A helical minibinder against a marine sediment metallopeptidase domain

How does a small protein hold on to a greasy surface with acidic edges? That was the problem posed by our target, a metallopeptidase domain-containing protein from a marine sediment metagenome. Its helices offered leucines, isoleucines and aromatic rings, bordered by carboxylates and exposed backbone.

The target sequence was: MKTIKIGCIDYAVDIVALLEDDERNEIFGQVAYDESKIRILDRLAPQAKIATLWHEVIHAILIEAGFTGDHDEHMVSAIAHGISAVLKNNPKIEIDANNQ

The starting binder, 82 residues long, was: SLQLLVEIMEFFFEGLIEFLRNKGKEFSEEKLIEIFSDDEFTEELAELLKEAKKEIKGKNREERREIFEKKMEKFFEKFFNQ

Predicted structure:
């Protein structure tokens, strides 16, 4: 099981066959703070899984940094896309991330 | 590694909160959306990450935080102090 440490908490990353919000709508990813777990929907293509992972990791980072209210999903997506663009346009950064 | 990048982004947002608080500025989700979509910002963020990654190699967490905080002061002044 893969883990990511954010703040003082290790989040387990689970790839799951079914993932729904409280209204039974399918969602791509979830961070469950009470379980210390990040869930990613299994049917996503590999690149979509990576993008979704960053989206959920950003939610957790914002909580740890003190942004404890509801996170605007548009804001989280913009941050995740900005980070992804930086990594894509700067392969030296990405190469180190991928090899470790 | 992925874990190191996560830590750096954690330091980034922790620092941003303190910067805004110290300047008496409100957190703005709209500002963050604008900034993370801006090419100048993302280019300078890329350079900051490359520099920080070299300097924090072999350091403990508190040393890494101090190095990153020093680099972030000018960056926050440029992009978040209007």
């Amino acid at each position: 099981m893969k883990t990511i440490k954010i703040g003082c908490i290790d989040y387990a990353v689970d790839i799951v066959a079914l993932l729904e919000d409280d209204e039974r709508n399918e969602i791509f990813g979830q961070v469950a703070y009470d379980e210390s777990k990040i869930r990613i929907l299994d049917r996503l293509a590999p690149q979509a899984k990576i993008a979704t992972l960053w989206h959920e990791v950003i939610h957790a980072i914002l909580i740890e940094a003190g942004f404890t209210g509801d996170h605007d999903e548009h804001m989280v997506s913009a941050i995740a896309h900005g980070i992804s663009a930086v990594l894509k346009n700067n392969p030296k950064i990405e190469i180190d991330a991928n090899n470790q | 590694s992925l874990q190191l990048l996560v830590e750096i982004m954690e330091f980034f947002f922790e620092g941003l909160i303190e910067f805004l608080r110290n300047k008496g500025k409100e957190f703005s989700e709209e500002k963050l959306i604008e900034i993370f979509s801006d090419d100048e910002f993302t280019e300078e963020l890329a350079e900051l990450l490359k520099e920080a990654k070299k300097e924090i190699k072999g350091k403990n967490r508190e040393e890494r935080r101090e190095i990153f905080e020093k680099k972030m002061e000018k960056f926050f002044e440029k992009f978040f102090n209007q």

All structures and outcomes here came from computation, and none from experiment.

The binder laid its first helix across the target's W54, V57 and I61, its second against M75 and I79, and its third along V86 and I93. Each variant was built on the running best and compared with it. Mutated positions always refer to the binder.

The first variant combined Q to N at position 3 with T to V at position 42. Q3 had hydrogen bonded to the backbone of the target's K5, and T42 had rested on the target's V86. The pair came out far behind in the prediction, with no reliable placement on the target. The shorter asparagine may have failed to reach the backbone, though valine could also have contributed.

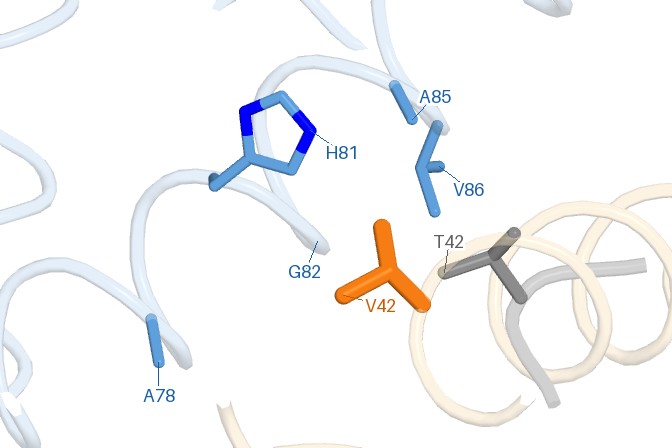
T to V at position 42 near the target's G82, A85 and V86, with the old side chain gray, the new one orange and target residues blue. Each close-up shows one of several predicted models, with close polar atoms joined by dashes; only those that persist from model to model count as bonds in the text.

Next came E to L at position 10 and I to S at position 17. E10 had bonded to the target's G7 backbone while sitting near its acidic E64, and I17 had covered the target's A65, G66 and F67. Together the mutations were predicted to be harmless, though no gain. Leucine lay against I61 and E64, and serine reached only F67. Relief of charge repulsion may have offset the lost contacts. The start remained the running best.

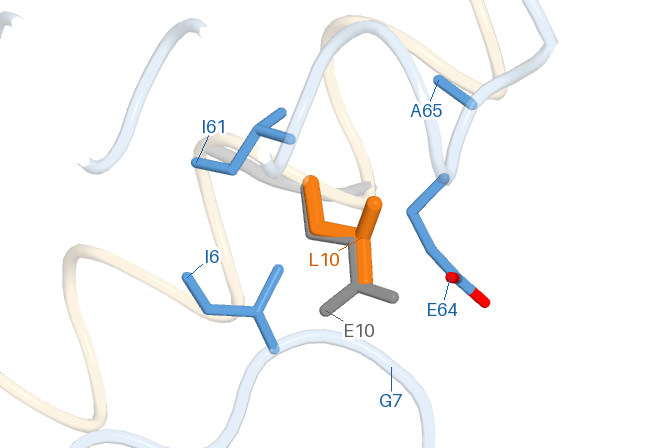
E to L at position 10, with the target's G7, I61 and E64.

The third variant made F to I at position 27 and I to A at position 33. F27 had touched the target's F67 and M75, and I33 its H74, M75 and A78. Predicted binding was about the same, and neither mutation was kept. Isoleucine made no lasting contact and alanine met only M75, but the binder's L32 and K53 picked up the target's I79 and A97, perhaps compensating.

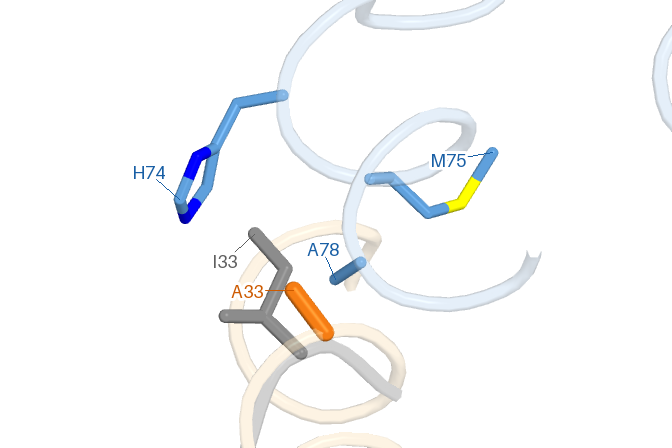
I to A at position 33, beside the target's H74, M75 and A78.

Then came I to W at position 33 alone, replacing the side chain that met the target's H74, M75 and A78. This was predicted to be very harmful, and the model could no longer settle on a complex. Presumably the indole ring was too bulky to fit so close to the target helix.

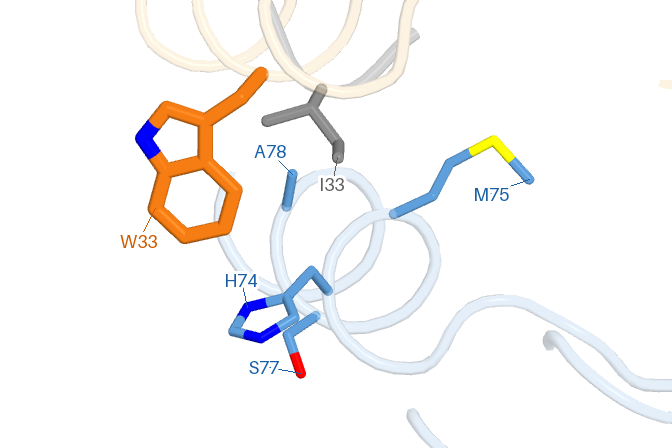
I to W at position 33, with the target's H74, M75, S77 and A78.

The fifth variant paired E to P at position 29 with K to E at position 53. E29 had touched the target's M75 and bonded to the backbone of D72, despite that residue's like charge. K53 had only grazed the target's K92, I93 and D96. The variant fell far behind in the prediction and had no dependable binding mode. Proline cannot make that side-chain bond, and the new glutamate may have repelled D96, but their effects could not be separated.

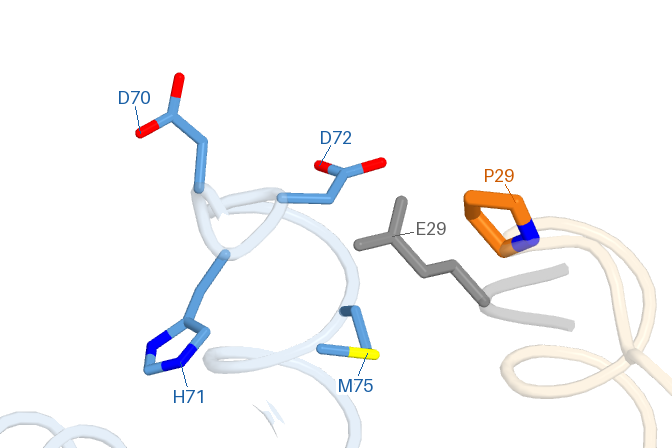
E to P at position 29, overlaid on the earlier design's pose, near the target's D72 and M75.

The sixth made just E to S at position 29, removing the same glutamate from beside the target's D72 and M75. It was predicted to bind better and became the running best. Serine touched both residues without the hydrogen bond. In this background, shedding a negative charge near D72 was apparently worth more than the bond.

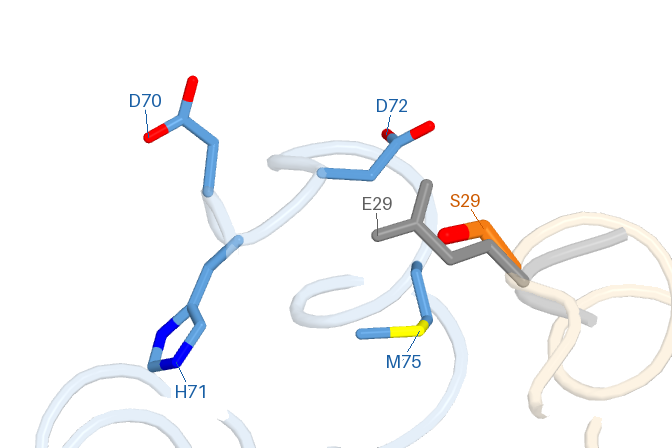
E to S at position 29, with the target's D70, H71, D72 and M75.

Onto that went I to L at position 33 and K to M at position 53. I33 still met the target's H74, M75 and A78, while K53 now bonded to the backbone of its I93. The combination came out ahead in the prediction, and both mutations were carried forward. Leucine retained H74 and M75. Methionine lay against D96 and A97, with a backbone hydrogen bond to the target's Q100. The binder's S1 also bonded to A97 and N98, and its L4 reached A97. A firmer hold on the target's C-terminal end plausibly helped, although neither mutation was tested alone.

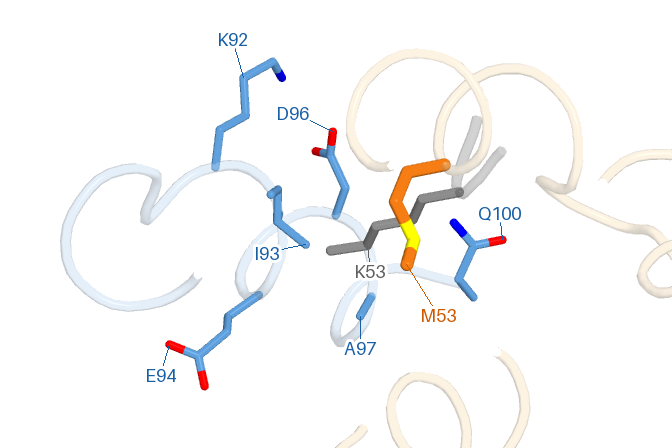
K to M at position 53, among the target's I93, D96, A97 and Q100.

The eighth variant was E to K at position 14, where the glutamate had leaned on the target's A65. It was predicted to bind much worse. Yet lysine kept A65 and formed a salt bridge with the target's E64, just as simple electrostatics would suggest. Meanwhile the binder's F27 lost the target's F67 and M75, so the interface may have shifted unfavorably. The local contacts did not explain the result.

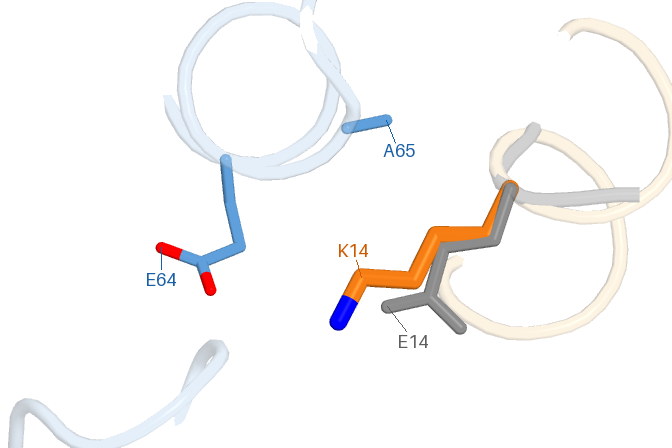
E to K at position 14, next to the target's E64 and A65.

The ninth combined F to L at position 13 with F to N at position 27. F13 had sat among the target's I61, L62 and I79, and F27 against its L62, F67 and M75. The prediction put this variant behind. Leucine traded L62 for I58, asparagine found no stable partner, and the binder's L2, I17 and S29 each lost a contact. Removing both rings probably left this hydrophobic stretch underfilled.

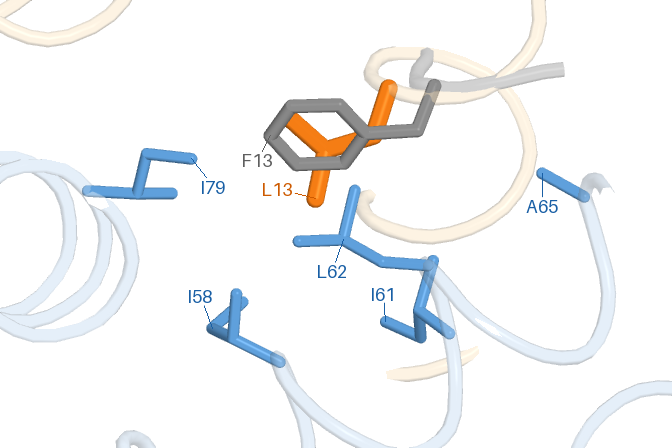
F to L at position 13, with the target's I58, I61, L62 and I79.

Then came Q to E at position 3 by itself, at the glutamine bonded to the target's K5 backbone. This was predicted to be severely harmful, leaving no credible docked structure. Glutamate has nearly the same shape as glutamine but cannot donate a side-chain hydrogen bond. The site therefore seemed to need an amide, even with a lysine close by.

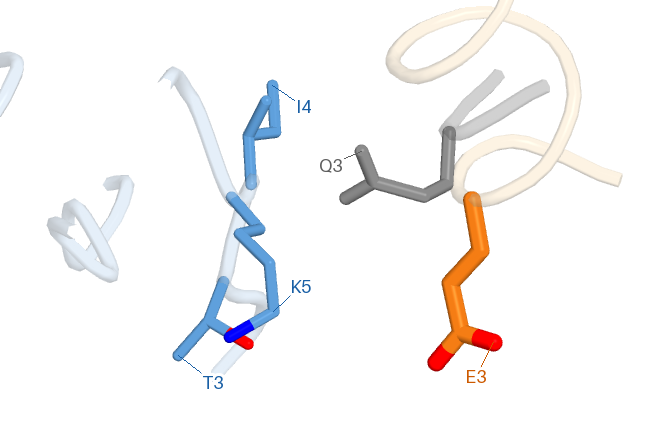
Q to E at position 3, overlaid on the earlier design's pose, beside the target's T3, I4 and K5.

The eleventh variant joined Q to E at position 3 with E to S at position 14, altering the residues that met the target's K5 and A65. It came out far behind in the prediction, again without a trustworthy placement. Since glutamate at position 3 had done this alone, I could infer only that serine offered no rescue.

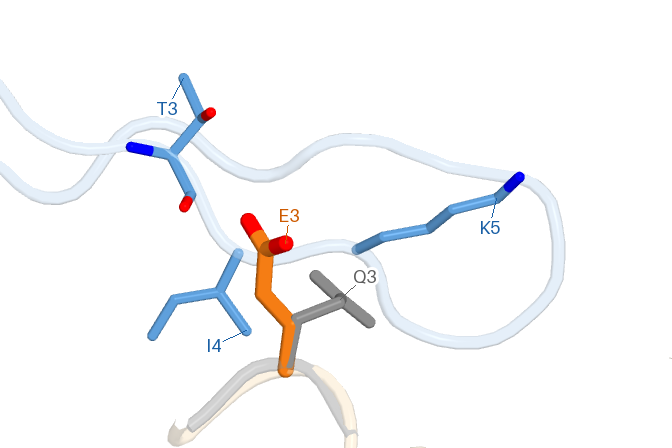
Q to E at position 3, with the target's T3, I4 and K5.

The twelfth was R to K at position 21, where arginine had no persistent contact with the target. The swap was predicted to be harmless and was not kept. Lysine made no persistent contact either, and preserving the charge away from the interface probably changed little.

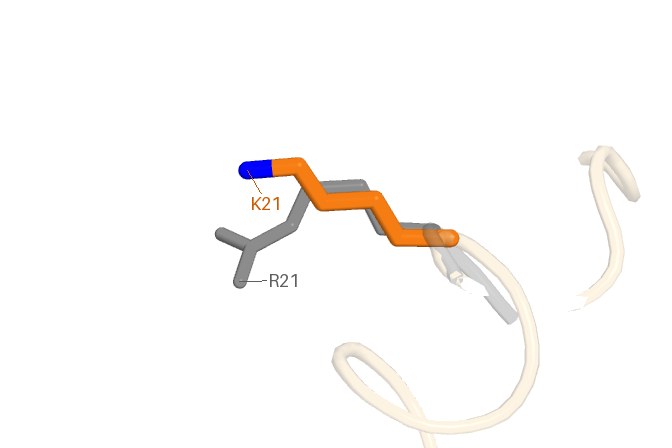
R to K at position 21, with no target residue near enough to draw.

Next were F to M at position 13 and A to R at position 46. F13 had met the target's I61, L62 and I79, while A46 had only brushed its V86, N90 and I93. Predicted binding was much worse. Methionine lost L62, and arginine lay against V86 and N90. Despite some gains elsewhere, the binder's E14 and I17 left the target's A65, and F27 left F67. A flexible chain may have been a poor substitute for the ring, or arginine may have crowded the helices.

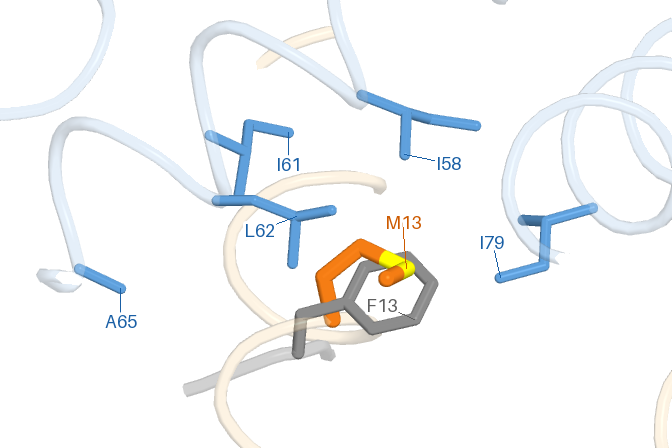
F to M at position 13, among the target's I61, L62 and I79.

The fourteenth variant made M to T at position 9 and E to Q at position 10. M9 had touched the target's W54 and I83, and E10 its I61 and the G7 backbone. These mutations were predicted to be very harmful together. Glutamine preserved the contacts of E10, whereas threonine exchanged I83 for I61, and the binder's F27 lost the target's M75. I suspected the short, polar threonine, but the pairing left that unproven.

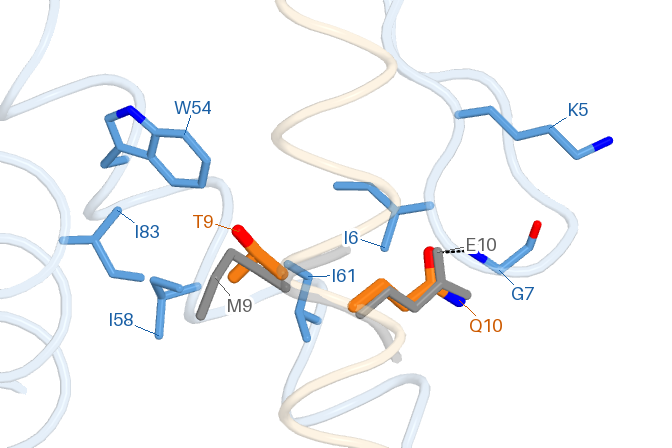
M to T at position 9 and E to Q at position 10, with the target's G7, W54, I61 and I83.

The fifteenth had S to N at position 29 and T to M at position 42. S29 had touched the target's D72 and M75, and T42 its V86. This one was predicted to bind worse. Asparagine kept its neighbors and added a bond to the target's D70 backbone, but methionine moved from V86 to G82, and the binder's F27 lost M75. Possibly the longer side chain at position 42 disturbed the fit.

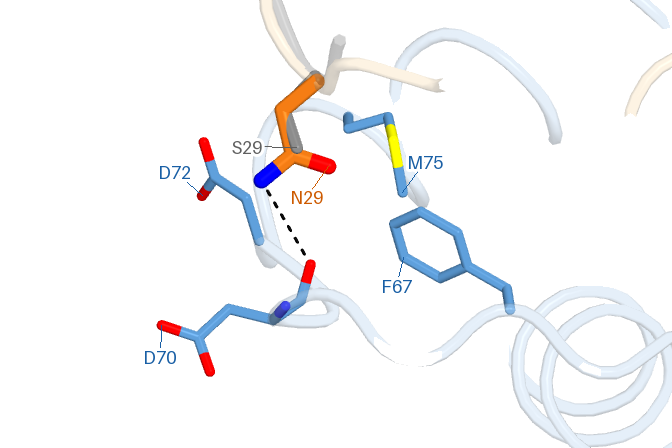
S to N at position 29, near the target's F67, D70, D72 and M75.

The sixteenth combined E to K at position 14 with S to E at position 29. E14 had rested on the target's A65, and S29 on its D72 and M75. The pair came out ahead in the prediction and became the running best. Lysine again bridged to the target's E64. Glutamate regained the D72 backbone bond, despite the like charge, and also reached F67, while the binder's V6 gained the target's I6.

Only position 29 distinguished this from the eighth variant. Perhaps glutamate anchored the second helix so that the salt bridge could form without disrupting the interface. Whatever the mechanism, the predicted value of lysine depended on its background.

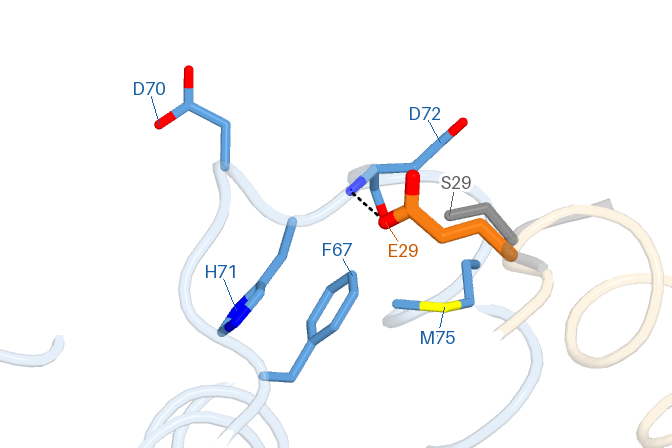
S to E at position 29, with the target's F67, D72 and M75.

From there came E to D at position 10 and L to M at position 32. E10 had bonded to the target's G7 backbone and touched E64, and L32 had touched its M75. The variant landed behind in the prediction. Aspartate kept the bond and met I61, still near the charge of E64, while methionine kept M75. The binder's F13 gained the target's I58 and its I17 lost A65. These small shifts offered no clear explanation.

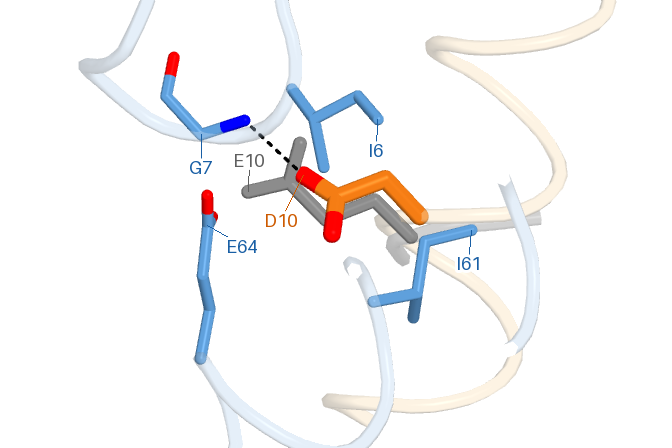
E to D at position 10, beside the target's G7, I61 and E64.

The eighteenth made F to L at position 13 and K to A at position 14. F13 had met the target's I61, L62 and I79, and K14 its A65 and E64. The result was predicted to bind far worse. Leucine reached only I58 and I61, and alanine lost touch with the target. Scattered contacts came and went elsewhere, but giving up the ring and the salt bridge together probably weakened the middle of the interface.

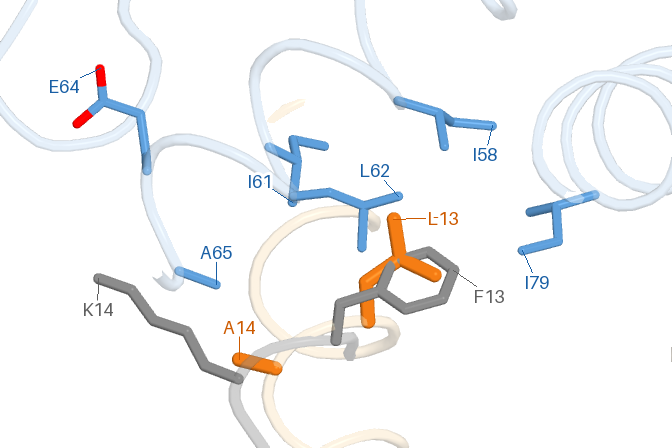
F to L at position 13 and K to A at position 14, with the target's I61, L62, E64 and I79.

The overall best was therefore the sixteenth variant, confidently placed and predicted to bind far better than the start. It carried E to K at position 14, I to L at position 33 and K to M at position 53, with position 29 back to glutamate.

Its sequence was: SLQLLVEIMEFFFKGLIEFLRNKGKEFSEEKLLEIFSDDEFTEELAELLKEAMKEIKGKNREERREIFEKKMEKFFEKFFNQ

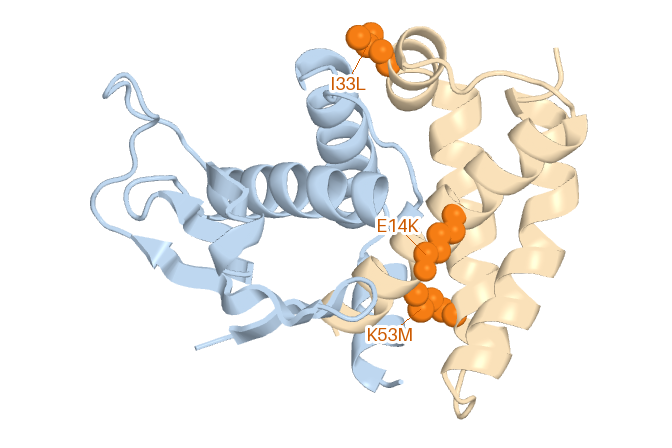
The final complex, with the target pale blue, the binder pale orange and side chains differing from the start as orange spheres.

So what did this target want? The predictions favored a hydrophobic first helix, with the binder's L2, L5, V6 and M9 around the target's W54, and a phenylalanine at position 13 against its I61, L62 and I79. Every replacement of that ring came out behind, although always with a second mutation. They also favored a moderate aliphatic side chain at position 33, and methionine at position 53, beside the target's A97, in company with that leucine. Positions 17 and 27 looked more forgiving.

At the polar edges, the predictions favored glutamine at position 3 for the target's K5 backbone, and lysine at position 14 for its E64, provided glutamate at position 29 was there to meet the D72 backbone. They argued against an acid at position 3, tryptophan at position 33 and lysine at position 14 with serine at position 29, and less certainly against threonine at position 9 or proline at position 29. Charges near this site were best judged in combination.